# Substitutions in a nanobody modelled against a HicB family antitoxin

Target, a bacterial type II toxin-antitoxin system HicB family antitoxin: METLLQVDIEELENGEYLVTSHDLADLIAQGRTVAEALEIAADLARKLYESYKDRELPVPPIFTQSKPLKKASIPVNIP

Starting nanobody: EVQLVESGGGLVQAGGSLRLSCVASGIITDNNILAWYRQPPGNERDWVATIFRTSTRYADSVKGRFTVSRDNAKNTLYLQMNSLEPEDTATYYCWDANRNIWGQGTLVTVSS

A model of the two together, with the target as the first chain:
């Protein structure tokens, strides 16, 4: 199942990007570009989901919701 | 096989401080996403703090009182806990998200 995780993106003083989410309080990712930070965030979200399942805990609601995605923006690195 | 071992727990009076350590048997770098969780008696395991690269994040209940840090040369994650309250009583676990491994936990008891 694919789910949409809402994230906040902040540029840090060192020029990297911090990704956090109100949907997952324990999600934190940082990357040199927005694309890298989002990739790390998605990977951590999957790991968090597996950790809830492994502990037999209720999964956060974001993992059981499905919303249609109609439009999106993607970060692109241009050399 | 990498293992995580927490230490530093114990009995402390409210208002006191403790520093927890989590030692990894393998290499820790800035690319490891490392976190502290805690499980109060009879309750579920709750997130406390995470450190990744230069960024840290804290649960609202511990902001301003707890500080997560690491020393990669020692393969160690730390949690400095100040102004402890009885509600902080729990078994504290460290987690390496990249390896998806947990420590055994260290018990912190905060008395009135």
């Amino acid at each position: 199942m694919e789910t949409l995780l809402q994230v906040d993106i902040e540029e840090l003083e060192n020029g990297e990007y911090l990704v956090t989410s109100h949907d997952l309080a324990d999600l934190i990712a940082q990357g040199r570009t927005v694309a890298e930070a989002l990739e790390i965030a998605a990977d951590l979200a999957r790991k968090l989901y597996e950790s809830y399942k492994d502990r037999e805990l209720p999964v956060p609601p974001i993992f059981t919701q499905s919303k249609p995605l109609k439009k999106a923006s993607i970060p692109v690195n241009i050399p | 096989e990498v293992q995580l071992v927490e230490s530093g727990g114990g009995l402390v009076q409210a208002g006191g401080s403790l520093r927890l350590s989590c030692v990894a048997s393998g290499i820790i770098t800035d690319n490891n996403i490392l976190a502290w969780y805690r499980q109060p008696p009879g309750n579920e395991r709750d997130w406390v703090a995470t450190i990744f690269r230069t960024s840290t994040r804290y649960a609202d209940s511990v902001k301003g009182r707890f500080t997560v840090s690491r020393d990669n040369a020692k393969n160690t994650l730390y949690l400095q806990m100040n102004s402890l309250e009885p509600e902080d009583t729990a078994t504290y676990y460290c987690w390496d998200a990249n390896r998806n491994i947990w420590g055994q936990g260290t018990l912190v008891t905060v008395s009135s």

The site comprised a target loop and strand (A25 to Q30) and a neighbouring helical face (I40 to R55). The nanobody's CDR2 lay along the strand, CDR1 and CDR3 met the helix, and framework Y37 and W47 rested against target D26. Numbering is sequential along each chain, not by an antibody scheme. All structures, and all judgements of whether binding rose, fell or held, came from computation rather than measurement.

## Round 1

R53G and S55F altered CDR2, where both original residues hydrogen-bonded to target Q30. R53 also formed a salt bridge with target E36, and S55 packed against target I28. Predicted affinity was far lower, with no reliable binding mode. Lost polar contacts or the bulky phenylalanine could have been responsible.

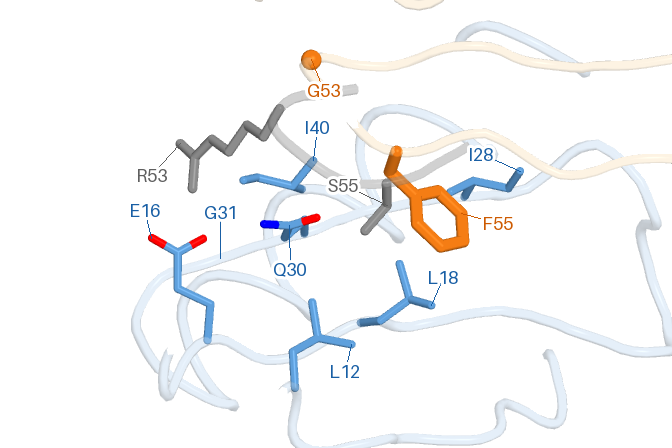
R53G and S55F near target I28 and Q30, with old side chains gray, new ones orange and target residues blue. The close-ups each come from a single predicted structure, whose polar contacts are dashed; a bond that most other predictions lack is treated as absent in the text.

## Round 2

S55D alone replaced the serine bonded to target Q30. The variant was predicted to bind much more weakly and could not be placed with confidence. A carboxylate probably suited the space beside hydrophobic target I28 less well than a small, neutral hydroxyl.

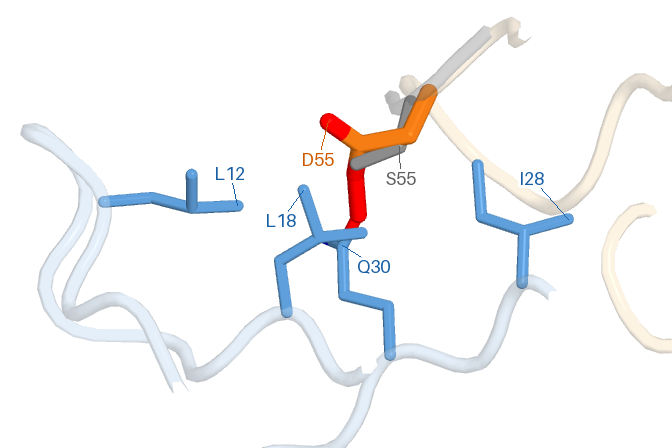
S55D near target I28 and Q30.

## Round 3

R57W replaced a CDR2 arginine lying against target T20 and I28. Predicted affinity dropped sharply, and no dependable complex emerged. A rigid indole may not have fitted where a slender, flexible chain had lain.

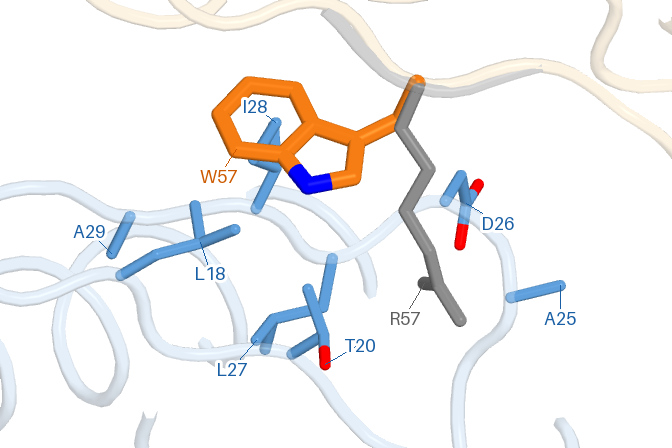
R57W, laid onto the earlier design's pose, near target T20 and I28.

## Round 4

T56S removed a methyl group from a CDR2 residue that only grazed target I28. Predicted binding was essentially unchanged, and the threonine was kept. Serine made the same marginal contact, suggesting that the methyl contributed little.

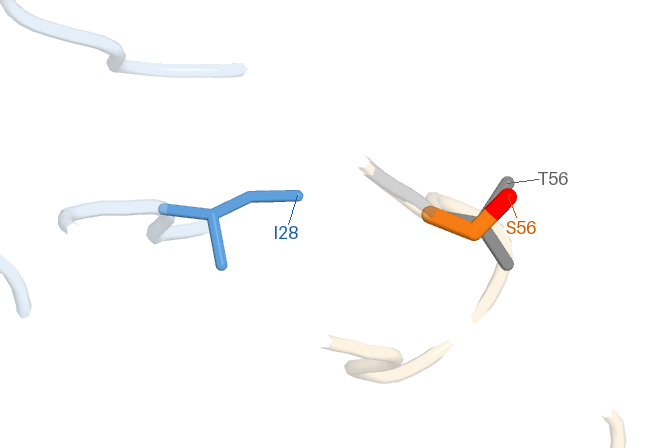
T56S beside target I28.

## Round 5

I33F changed a CDR1 residue packed against target L44, and A97L a CDR3 residue that brushed target L44 and K47. The pair was predicted to bind more tightly and became the best design so far. F33 reached target L27, L44 and L48, while L97 packed against target K47 and L48. Binder T50 also gained a hydrogen bond to the target D26 backbone. The larger side chains probably covered the leucine-rich surface more fully, although their contributions were not separated.

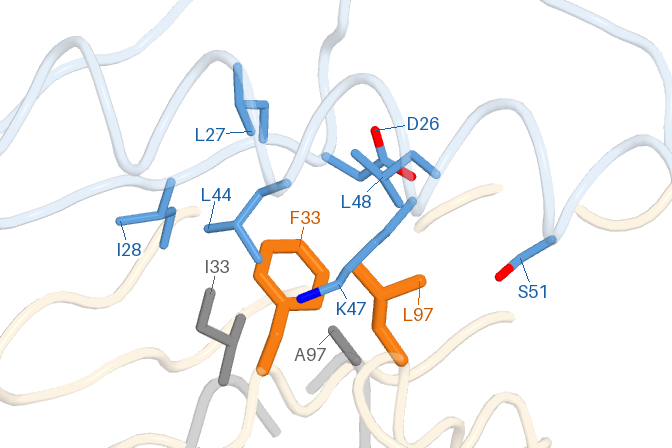
I33F and A97L near target L27, L44, K47 and L48.

## Round 6

F33Y and L97D replaced the residues packed against target L27, L44, K47 and L48. Predicted affinity was far lower than for the best design so far, and the model offered no trustworthy pose. Placing polar groups against leucines may have cost more than any attraction between aspartate and target K47 could repay.

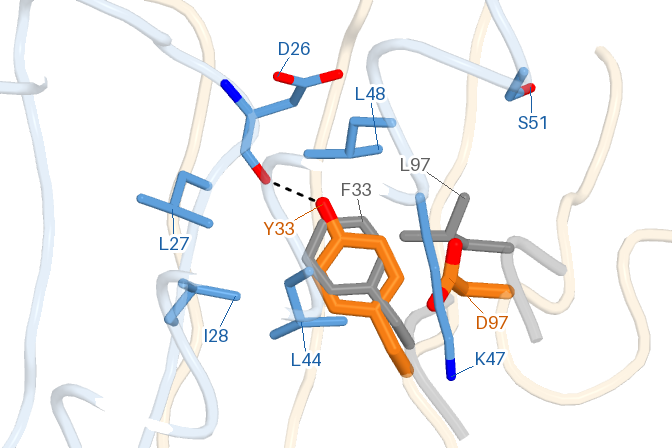
F33Y and L97D near target L27, L44, K47 and L48.

## Round 7

T50V removed the CDR2 hydroxyl at the target D26 backbone, and L97G removed the side chain against target K47 and L48. This variant was predicted to bind more weakly. V50 packed against target D26 and I28 without a hydrogen bond, G97 scarcely reached target K47, and binder F33 slipped off target L27 and L48. Either the lost bond or the thinner packing could explain the decline.

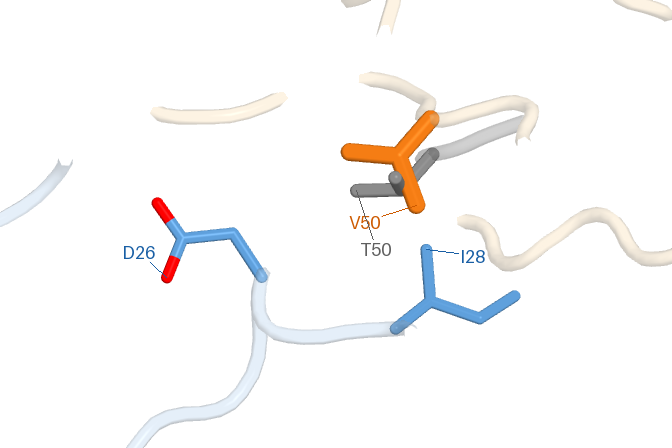
T50V near target D26 and I28.

## Round 8

F33Y added a hydroxyl to the ring among the target leucines, while T54N replaced a CDR2 threonine bonded to target Q30 through side chain and backbone. Predicted affinity was lower. Y33 hydrogen-bonded to the target D26 backbone but left target L27 and L48, and binder T50 lost its own bond to that backbone. N54 held target Q30 by backbone only. The new bond apparently did not offset these losses.

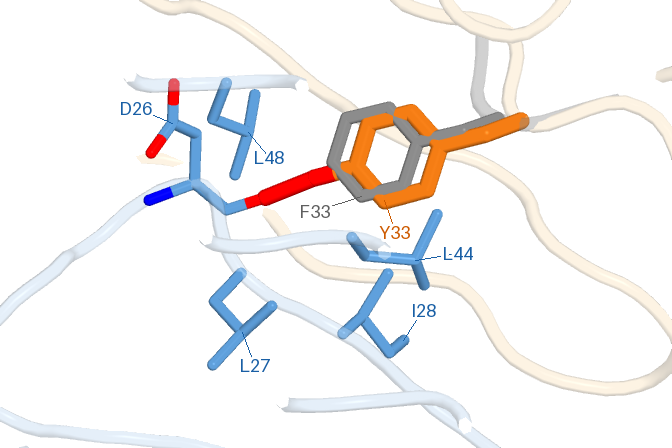
F33Y near target D26, L27, L44 and L48.

## Round 9

R53Y replaced the arginine bonded to the target Q30 backbone, and L97T shortened the leucine against target K47 and L48. Much weaker binding was predicted. Y53 merely packed against target Q30, T97 shifted to target L44, and binder T54 and S55 lost their backbone bonds to target Q30. The hold on both strand and helix seemed to have loosened.

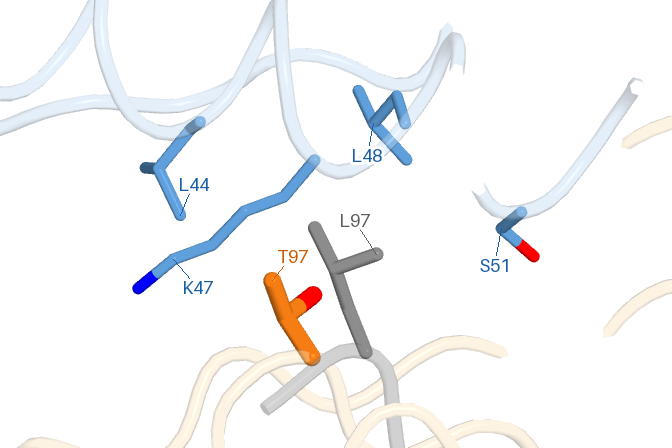
L97T near target L44, K47 and L48.

## Round 10

S55H put an imidazole in place of the serine bonded to target Q30. Predicted affinity fell steeply, leaving no credible binding mode. Together with the aspartate result, this suggested that the position had little room for anything larger than serine.

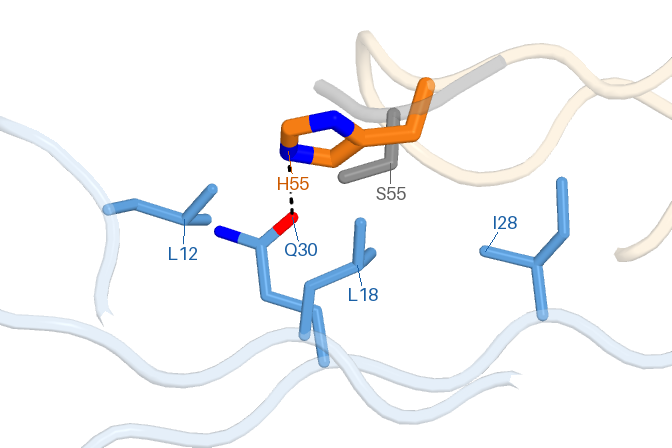
S55H near target I28 and Q30.

## Round 11

T50R replaced the threonine bonded to the target D26 backbone, and R57H an arginine that now hydrogen-bonded to the backbone of target S21, L24, A25 and L27. The variant was predicted to bind far more weakly, and its placement was uncertain. Arginine may have crowded position 50, or histidine may have been too short to reach the loop.

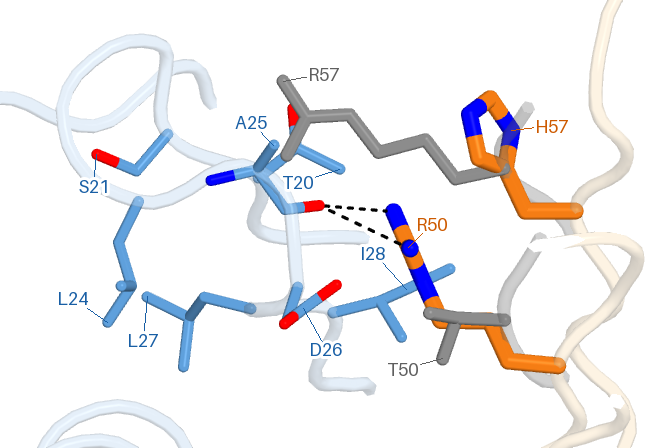
T50R and R57H near the target segment from L24 to I28.

## Round 12

N31D changed a CDR1 residue with no persistent target contact, and R57K replaced the arginine bonded to the target loop backbone. Predicted affinity was higher, making this the best design so far. D31 likewise made no lasting contact. K57 still packed against target T20 and I28, but hydrogen-bonded only to the target A25 backbone. Lysine preserved a flexible, positive side chain, yet the contacts did not explain the gain or assign it to either substitution.

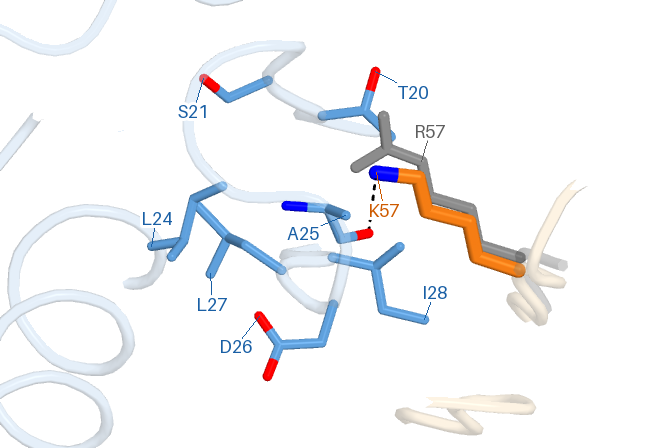
R57K near target T20, A25 and I28.

## Round 13

T54F replaced the threonine bonded to target Q30, and T56R the one at the edge of target I28. The pair was predicted to bind more weakly. F54 kept only the backbone bond, R56 remained peripheral, and binder F52 lost contact with target I28. Removal of the position 54 hydroxyl was a plausible cause.

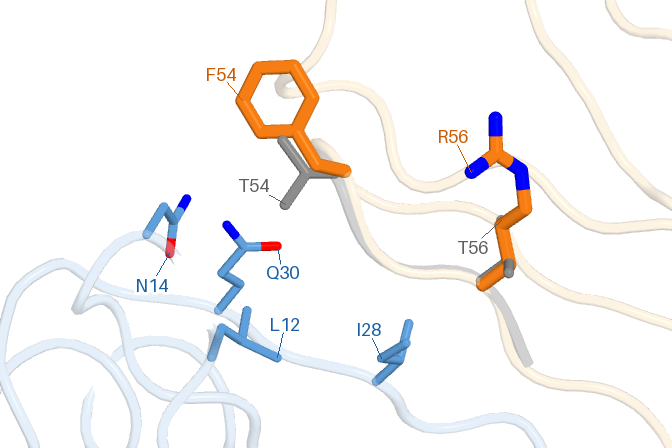
T54F and T56R near target I28 and Q30.

## Round 14

I51H changed a CDR2 residue in slight contact with target I28, while T54L again replaced the threonine at target Q30. Predicted affinity was much lower. H51 made no stable contact, and L54 only skimmed target N14 and Q30, forming no hydrogen bond. CDR2 had probably lost some of its grip on the strand.

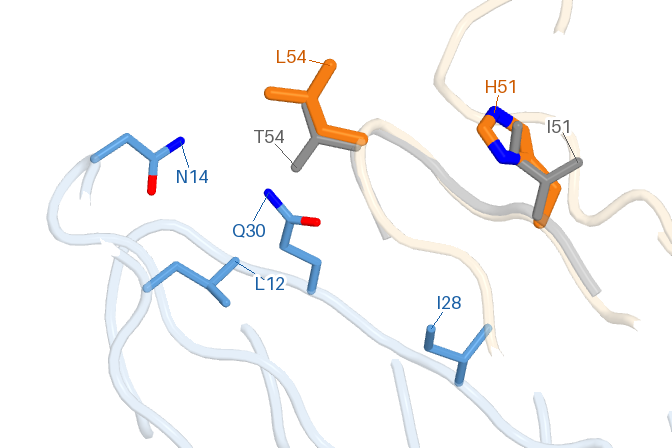
I51H and T54L near target N14, I28 and Q30.

## Round 15

F52N replaced a CDR2 ring packed against target I28, A29, Q30, I40 and L44, and L97G removed the leucine at target K47 and L48. Far weaker binding was predicted, with no convincing complex. Both substitutions stripped away nonpolar surface, and asparagine was unlikely to bridge strand and helix as the ring had.

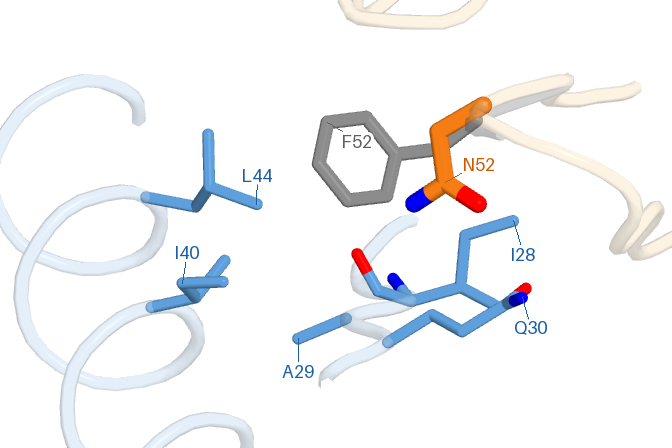
F52N, laid onto the earlier design's pose, near target I28, I40 and L44.

## Round 16

F33Q replaced the ring among the target leucines, and N100L a CDR3 asparagine hydrogen-bonded to target S51. Predicted affinity decreased greatly. Q33 packed only against target I28, while L100 hardly met target K47 and E50. A polar group on the greasy patch and a greasy group at the polar site were probably both mismatched.

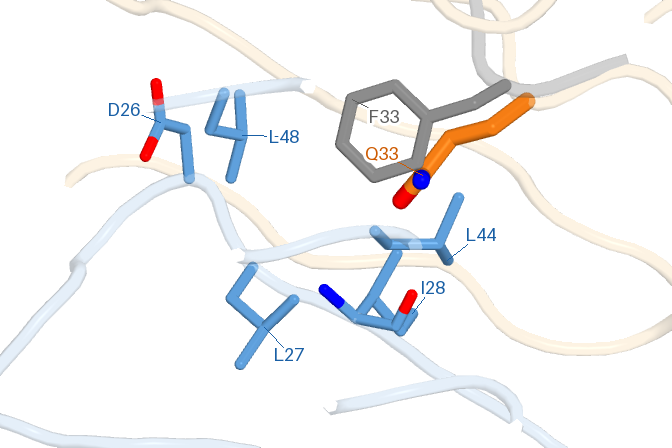
F33Q near target L27, I28, L44 and L48.

## Round 17

F52L replaced the ring spanning strand and helix, and T54I the threonine bonded to target Q30. The variant was predicted to bind much more weakly. L52 retained only target I28, and I54 packed against target L12 and N14 instead of bonding to target Q30. Leucine seemed too small to span the site, although the lost hydrogen bonds may have mattered as much.

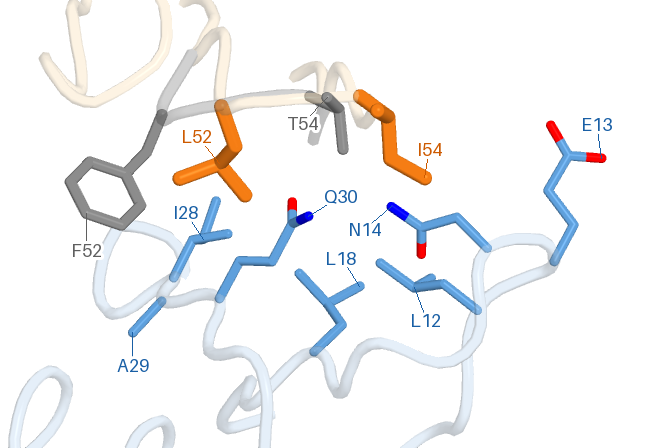
F52L and T54I near target L12, N14, I28 and Q30.

## Round 18

W95L replaced a CDR3 tryptophan packed against target L48, S51 and Y52. The variant was predicted to bind more tightly and became the best design so far. L95 touched target L48 and S51 only lightly, and binder S55 lost its backbone bond to target Q30. However, framework Y37, E44 and R45 gained packing against target D26, P58 and L57, respectively. Removing the bulky indole may have let the framework settle closer.

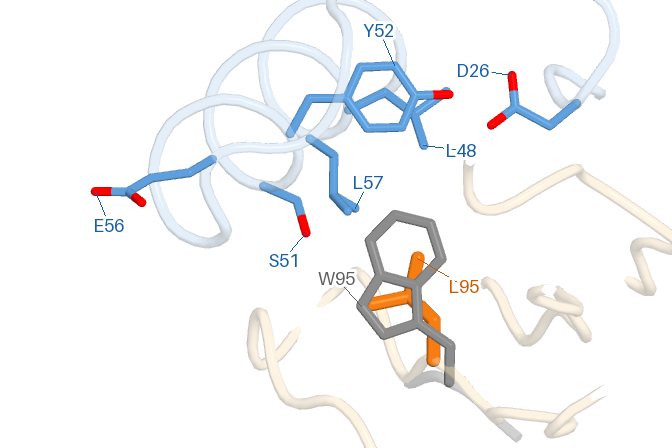
W95L near target L48, S51 and Y52.

## Round 19

F52K and T54I replaced the ring reaching target I40 and L44 and the threonine at target Q30. Predicted affinity was far lower, and no pose could be assigned reliably. Burying a charge on this nonpolar surface was probably costly, as was losing the hydroxyl.

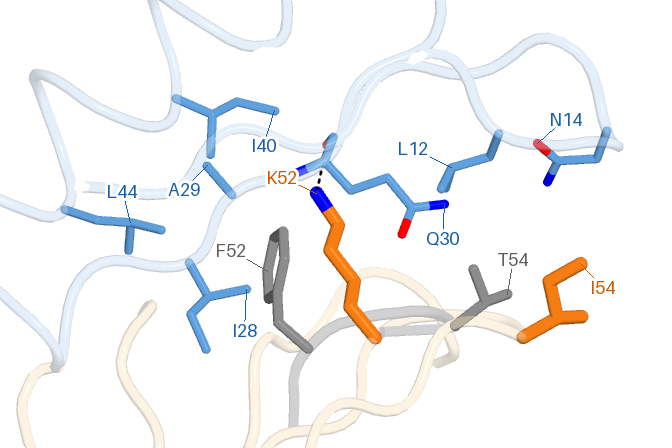
F52K and T54I near target Q30, I40 and L44.

## Final design and preferences of the site

The best design overall came from round 18 and carried N31D, I33F, R57K, W95L and A97L. It was predicted to bind far more tightly than the starting nanobody, with a confidently modelled interface.

Final nanobody: EVQLVESGGGLVQAGGSLRLSCVASGIITDDNFLAWYRQPPGNERDWVATIFRTSTKYADSVKGRFTVSRDNAKNTLYLQMNSLEPEDTATYYCLDLNRNIWGQGTLVTVSS

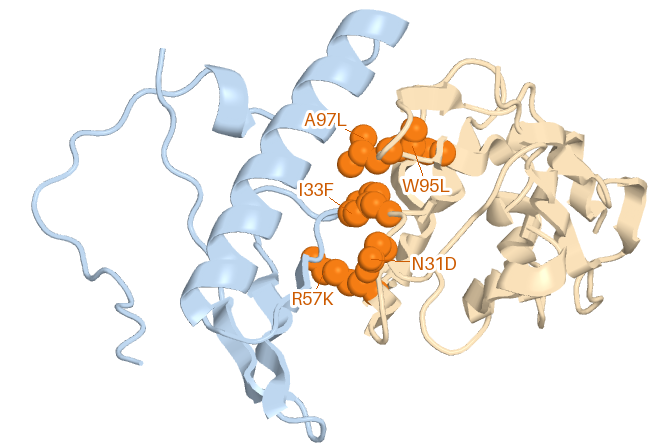
The final complex, with the target pale blue, the binder pale orange and side chains that differ from the start as orange spheres.

The predictions favored hydrophobic cover of the target's nonpolar face: phenylalanine at binder positions 33 and 52, against target L27, I28, I40, L44 and L48, and leucine at 97, against target K47 and L48. At binder position 95, leucine was preferred to tryptophan.

Around this core, they favored hydrogen-bonding side chains: binder T50 at the target D26 backbone, R53 and the small hydroxyl residues T54 and S55 at target Q30, flexible K57 at the target A25 backbone, and N100 at target S51 and D54. Framework Y37, W47 and W102 completed the interface but were not varied.

The clearest changes to avoid were aspartate or histidine at binder position 55 and tryptophan at 57, each tested alone. Smaller or more polar residues at 33, 52 and 97, and loss of the hydroxyl at 50 or 54, were also disfavored, although that evidence came from paired substitutions.